# Mutations in a minibinder against a Chloroflexota globin domain-containing protein

Target sequence: MDKVLLKESFERISRQKEAFAATFYQRLQEKCPHLLPFFANVDIKRQQTSLMATLAVLVRGIEQGDDLSPIFRKLGRVHHERHIRAEHYPDFGSTLMETLAQFDPEWTREHREAWAAALDQCVRGMMESYDPGATVYRVQISGVRTRRDSLPVS

Starting binder: MPKYKKEFLKLSSKEQVTFLEALLRKVNIEAKAEILEIIRQFPPEFDLDGIAEVLDEEGYVDIDDEDDVEEFFEEAFDEMREELEAEQ

Predicted structure:
């Protein structure tokens, strides 16, 4: 994946991190209501902060070539305790990709591919913490499951 | 209340996120994982005591030395302020 595109995209997104995070959770609520129970009784500002901190660690770790396995294990455990399963990640991921595209004025297919690869690495790492040795497969974040692949880059 | 807690509570949401990013950059992967896990438990207030305990366990501070803990967090506040100034 193109680590420079990923870093630069995240820097642009981060200039509007409050609006980006708020938009993501609003979109998630509207488009994926079946995921709402996983966030029941969680303060929205805390969810937004958690999202941004996690993305920052992911993007920085990829840029630095860090082994992020310890992070994926802890996050996977938290999700497992909340009964999140593999089938729930594609909707979360596609919603995140749509929101990234909305907030990055320089968004291209290459940016989508870089972010999808980063998120796929994260999802695979988290799933391995549930069922070590299970078949791991690429998450389809931007393709078949997106509502509109031709949305204008505005 | 410790000085770093008082300072953190005065921060805007953007500043709190920027501070946490700066703090996470100062620590190894194991501490990052534990701090992110604390954040994702979604306590009503940020658990800075729990974060300080992780820092102590991972050898970054002596939690019984208040000045040591304050200095570590102050470095993260300094980095946060530098980053926000660079955005101007």
């Amino acid at each position: 994946m193109d680590k420079v595109l990923l870093k630069e995209s995240f820097e642009r997104i981060s200039r509007q991190k409050e609006a980006f995070a708020a938009t993501f959770y609003q979109r998630l609520q509207e488009k994926c209501p079946h995921l709402l129970p996983f966030f029941a009784n969680v303060d929205i500002k805390r969810q937004q902060t958690s999202l941004m901190a996690t993305l920052a660690v992911l993007v920085r770790g990829i840029e630095q070539g860090d082994d992020l396995s310890p992070i994926f294990r802890k996050l996977g455990r938290v999700h497992h305790e909340r009964h999140i399963r593999a089938e729930h990640y594609p909707d979360f991921g596609s919603t995140l990709m749509e929101t990234l595209a909305q907030f990055d004025p320089e968004w291209t297919r290459e940016h989508r591919e870089a972010w999808a690869a980063a998120l796929d690495q994260c999802v695979r790492g988290m799933m391995e913490s549930y069922d070590p040795g299970a078949t791991v497969y690429r998450v389809q974040i931007s393709g078949v499951r997106t509502r509109r692949d031709s949305l204008p880059v505005s | 209340m410790p000085k770093y807690k008082k300072e953190f509570l005065k921060l805007s949401s953007k500043e709190q996120v920027t501070f946490l990013e700066a703090l996470l950059r100062k620590v190894n992967i194991e501490a990052k994982a534990e701090i992110l896990e604390i954040i994702r438990q979604f306590p009503p207030e940020f658990d800075l005591d729990g974060i300080a305990e992780v820092l102590d366990e991972e050898g970054y501070v002596d939690i019984d030395d208040e000045d040591d803990v304050e200095e570590f967090f102050e470095e993260a506040f300094d980095e946060m302020r530098e980053e926000l100034e660079a955005e101007q």

All structures and all gains, losses and ties described here were computed, not measured.

## Val17Ile, Ile29Leu and Phe42Ile

With isoleucine in place of the binder's Val17 and Phe42, and leucine in place of Ile29, the first candidate ranked worse than the starting design, which remained the baseline. Positions 17 and 29 kept their partners. Phe42, in a loop, had rested against target Val42, Gln47, Ser50 and Arg82, whereas isoleucine only grazed Arg46. Losing the ring may have mattered, but that mutation was not tested alone.

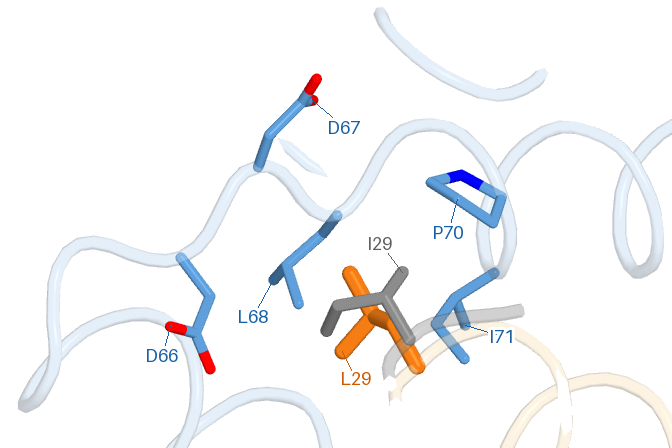
Ile29Leu near target Leu68, Pro70 and Ile71, with the old side chain gray, the new one orange and target residues blue. These views use one predicted model apiece and draw its polar contacts as dashes; the text counts only contacts that most of the models share.

## Glu30Leu

Leucine in place of binder Glu30, in helix 3, ranked far worse and yielded no reliable complex. The glutamate had only brushed target Pro70, so its contacts did not explain the loss.

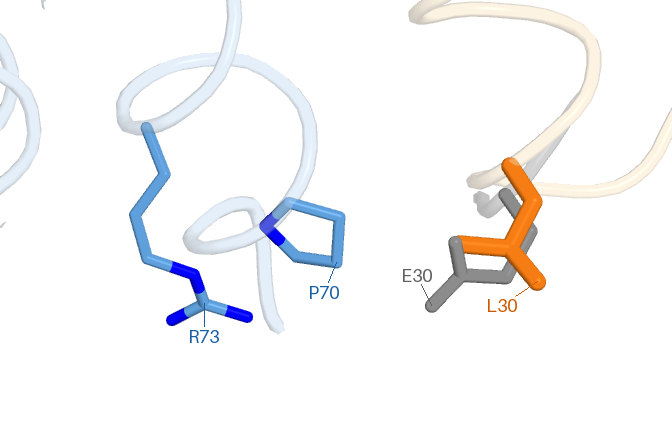
Glu30Leu beside target Pro70 and Arg73.

## Glu21Phe, Ile39Leu and Glu45Tyr

Phenylalanine in place of binder Glu21, leucine in place of Ile39 and tyrosine in place of Glu45 sent computed binding sharply down. Glu21 had formed a salt bridge with target Lys17, Ile39 had touched Ser50, and Glu45 had made a backbone hydrogen bond with Arg46. The candidate could not be placed with confidence, and the cause stayed unresolved.

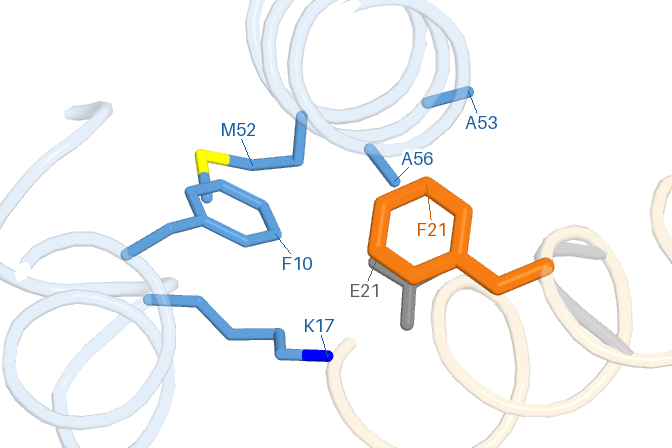
Glu21Phe, laid onto the earlier design's pose, near target Phe10, Lys17 and Ala56.

## Arg40Gln

Glutamine in place of binder Arg40, in helix 3, ranked better and became the baseline. It kept the hydrogen bond to target Ser50 and the packing against Leu75, while trading a hydrogen bond to His79 for a backbone one with Arg82. Removing a positive charge near Arg82 plausibly helped.

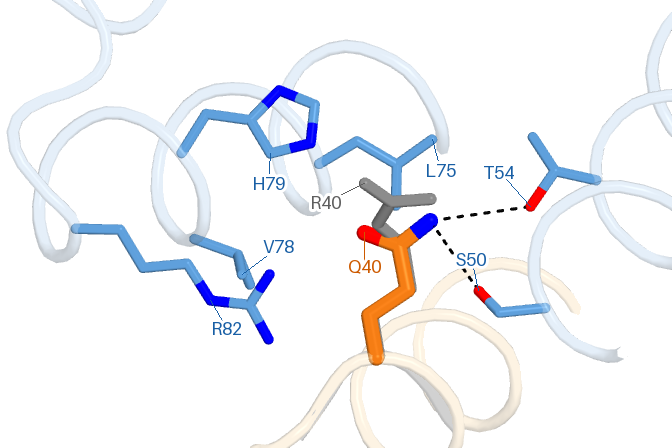
Arg40Gln among target Ser50, Leu75, His79 and Arg82.

## Asp47Ile

Computed binding went up with isoleucine in place of binder Asp47, in helix 4, and the mutation was carried forward. Aspartate had skimmed target Arg46, and isoleucine made no consistent contact. Binder Phe42 gained a backbone hydrogen bond with Arg46 but left target Val42 and Arg82, and binder Gln40 left Leu75. The benefit may have been indirect.

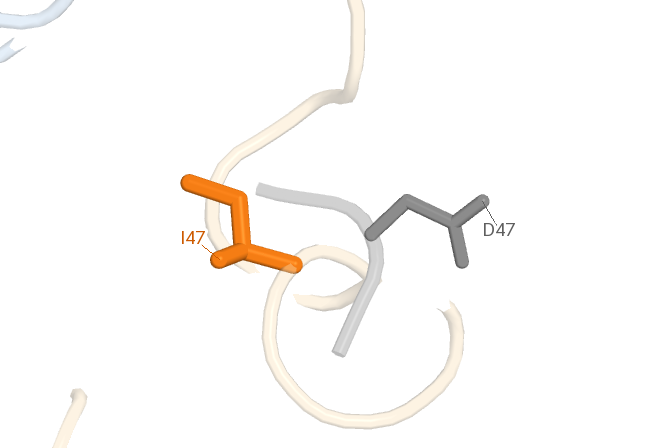
Asp47Ile, with no target residue near enough to draw.

## Thr18Ser, Leu36Phe and Gln40Ala

A candidate with serine in place of binder Thr18, phenylalanine in place of Leu36 and alanine in place of Gln40 ranked far worse, with no dependable pose. Thr18 had hydrogen-bonded to target Lys17, and Gln40 had made only glancing contacts in this baseline. Leu36 had nestled among Ala53, Thr54, Val57 and Ile71, where a rigid ring might fit poorly.

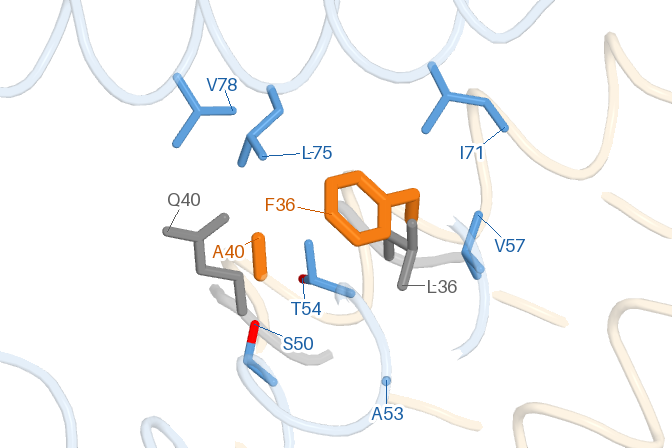
Leu36Phe and Gln40Ala near target Ser50, Ala53, Val57, Ile71 and Leu75.

## Ser12Asn, Glu21Met and Ile39Pro

Asparagine in place of binder Ser12, methionine in place of Glu21 and proline in place of Ile39 lowered computed binding greatly. Position 12 hardly engaged the target in either form. Methionine lay against target Phe10 and Ala56 but gave up the Lys17 salt bridge. Proline lost isoleucine's packing on Thr49 and Ser50 and, lacking a backbone NH, may also have disturbed helix 3.

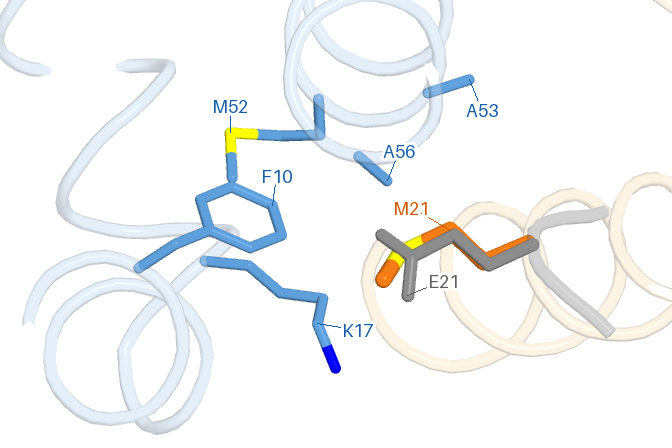
Glu21Met near target Phe10, Lys17 and Ala56.

## Gln40Glu, Pro44Glu and Phe46Asp

With glutamate in place of both binder Gln40 and Pro44, and aspartate in place of Phe46, the candidate ranked better and took over as the baseline. Glu40 replaced glutamine's loose contacts with packing on target Ser50 and a salt bridge to Arg82. Glu44 just reached Arg46, and position 46 still had no stable partner. Negative charge probably suited this arginine-bearing region, though no single mutation could be credited.

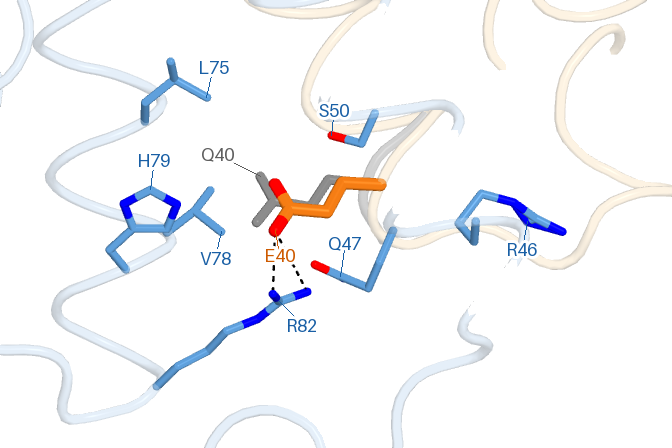
Gln40Glu near target Arg46, Ser50 and Arg82.

## Leu36Val

Computed binding fell steeply with valine in place of binder Leu36. The shorter side chain kept target Val57 and picked up Leu75, but lost Ala53, Thr54 and Ile71. Leucine's reach and shape apparently suited this largely nonpolar patch.

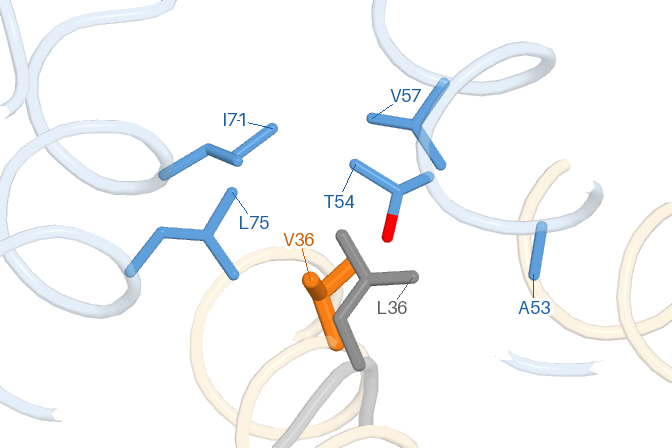
Leu36Val among target Ala53, Thr54, Val57, Ile71 and Leu75.

## Val17Ala

Alanine in place of binder Val17, in helix 2, ranked about level, so the baseline stood. It still touched target Thr49 but no longer Lys17 or Met52. New contacts from nearby binder residues to target Lys45 and Gln48 may have compensated.

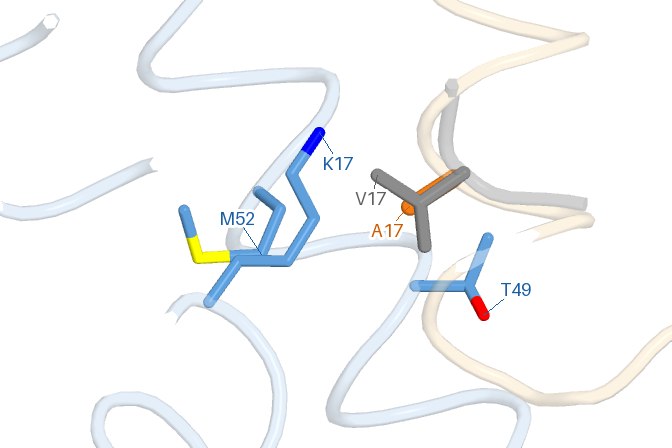
Val17Ala facing target Lys17, Thr49 and Met52.

## Glu21Gln

Glutamine in place of binder Glu21 left computed binding essentially unchanged and was not adopted. The salt bridge to target Lys17 became a hydrogen bond, another formed to the Met52 backbone, and contact with Ala56 persisted. A polar group of this length seemed sufficient, even without charge.

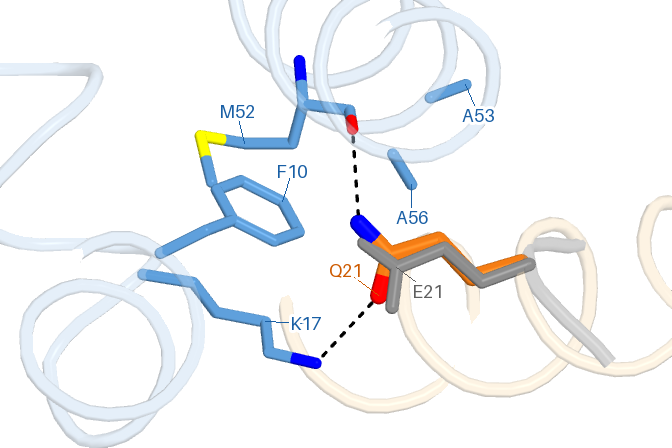
Glu21Gln near target Lys17, Met52 and Ala56.

## Leu24Trp

Tryptophan in place of binder Leu24, in helix 2, ranked worse. It reached target Ala53 as well as leucine's partner, Val57. However, binder Thr18 lost its hydrogen bond to target Lys17, and binder Glu34 its salt bridge to Lys74. Although hydrogen bonds appeared elsewhere, the bulky ring may have shifted the binder unfavorably.

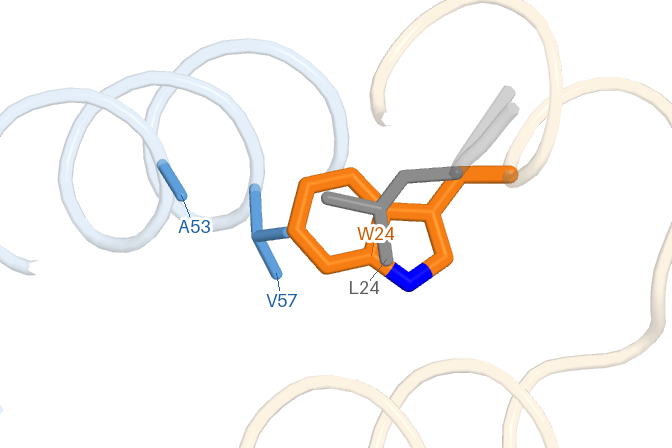
Leu24Trp against target Ala53 and Val57.

## Lys14Arg

The ranking hardly moved with arginine in place of binder Lys14, and lysine was retained. Both long, positive side chains lay along target Lys17 and Glu18. A backbone hydrogen bond with Glu18 disappeared at little apparent cost.

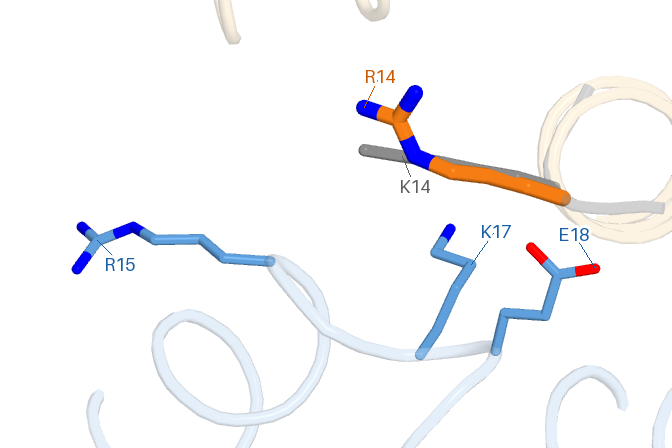
Lys14Arg beside target Arg15, Lys17 and Glu18.

## Glu21Asp, Ile29Gln and Leu36Phe

Aspartate in place of binder Glu21, glutamine in place of Ile29 and phenylalanine in place of Leu36 ranked far worse. Aspartate paired with target Arg60 instead of Lys17, and glutamine left Pro70 and Ile71 for Asp66. Phenylalanine gained Leu75 but lost Ala53 and Val57. Binder Leu24 and Ile39 also lost their packing, suggesting a broadly displaced interface.

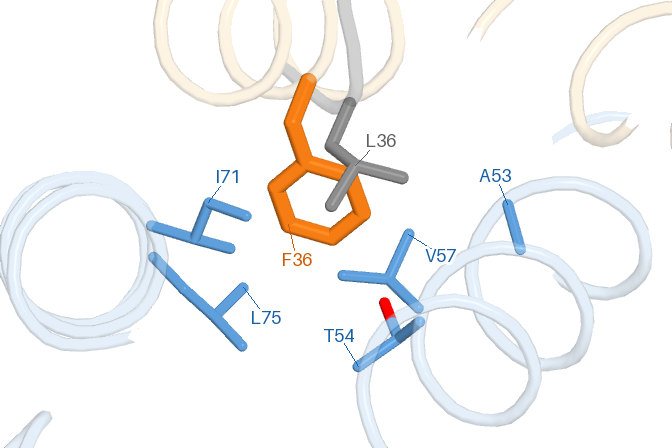
Leu36Phe among target Ala53, Thr54, Val57, Ile71 and Leu75.

## Lys32Leu, Ala33Phe and Leu36Phe

Computed binding dropped heavily with leucine in place of binder Lys32 and phenylalanine in place of both Ala33 and Leu36, and no credible pose emerged. Lys32 had been at the fringe of target Val57 and Ile71, while Ala33 had sat against Pro70, Ile71 and Lys74. Rings at positions 33 and 36 may have overcrowded this face of helix 3.

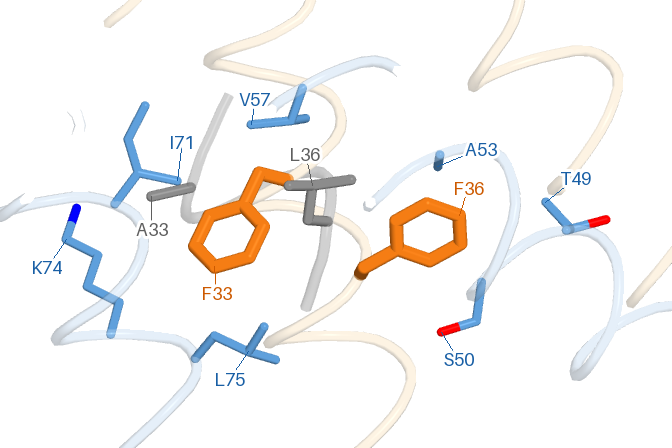
Leu36Phe and Ala33Phe near target Ala53, Val57, Ile71, Lys74 and Leu75.

## What the predictions favor

The best design carried Glu40, Glu44, Asp46 and Ile47. It ranked far better than the start and had a confidently predicted interface, in which Ile47 did rest against target Arg46.

Final binder: MPKYKKEFLKLSSKEQVTFLEALLRKVNIEAKAEILEIIEQFPEEDILDGIAEVLDEEGYVDIDDEDDVEEFFEEAFDEMREELEAEQ

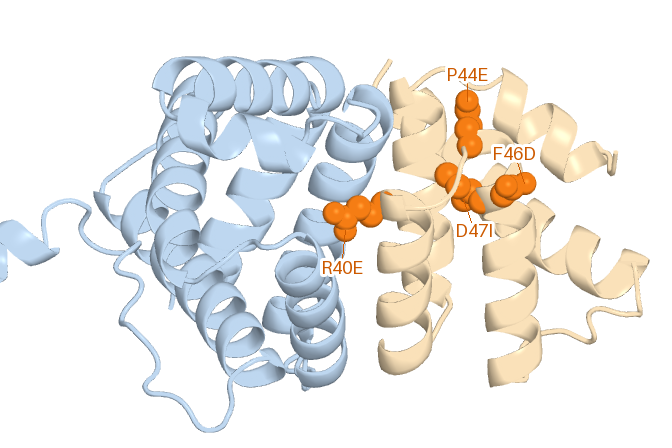
The final complex, with the target pale blue, the binder pale orange and side chains that differ from the start as orange spheres.

The predictions favored moderately sized aliphatic side chains against the target's Ala53, Val57, Pro70 and Ile71. Binder Leu24 and Leu36 each beat their single replacements, while Ile29 and the small Ala33 completed that surface. Around it, the preferred design offered acidic partners to target Lys74 (binder Glu34 and Glu37) and Arg82 (binder Glu40). Glutamate or glutamine at binder position 21 served target Lys17, and positions 14 and 17 tolerated the single changes tried.

The changes to avoid were valine at binder position 36, tryptophan at 24, leucine at 30 and a return to arginine at 40. Phenylalanine at 33 or 36, proline at 39 and loss of Phe42 also looked unfavorable, but were seen only alongside other mutations.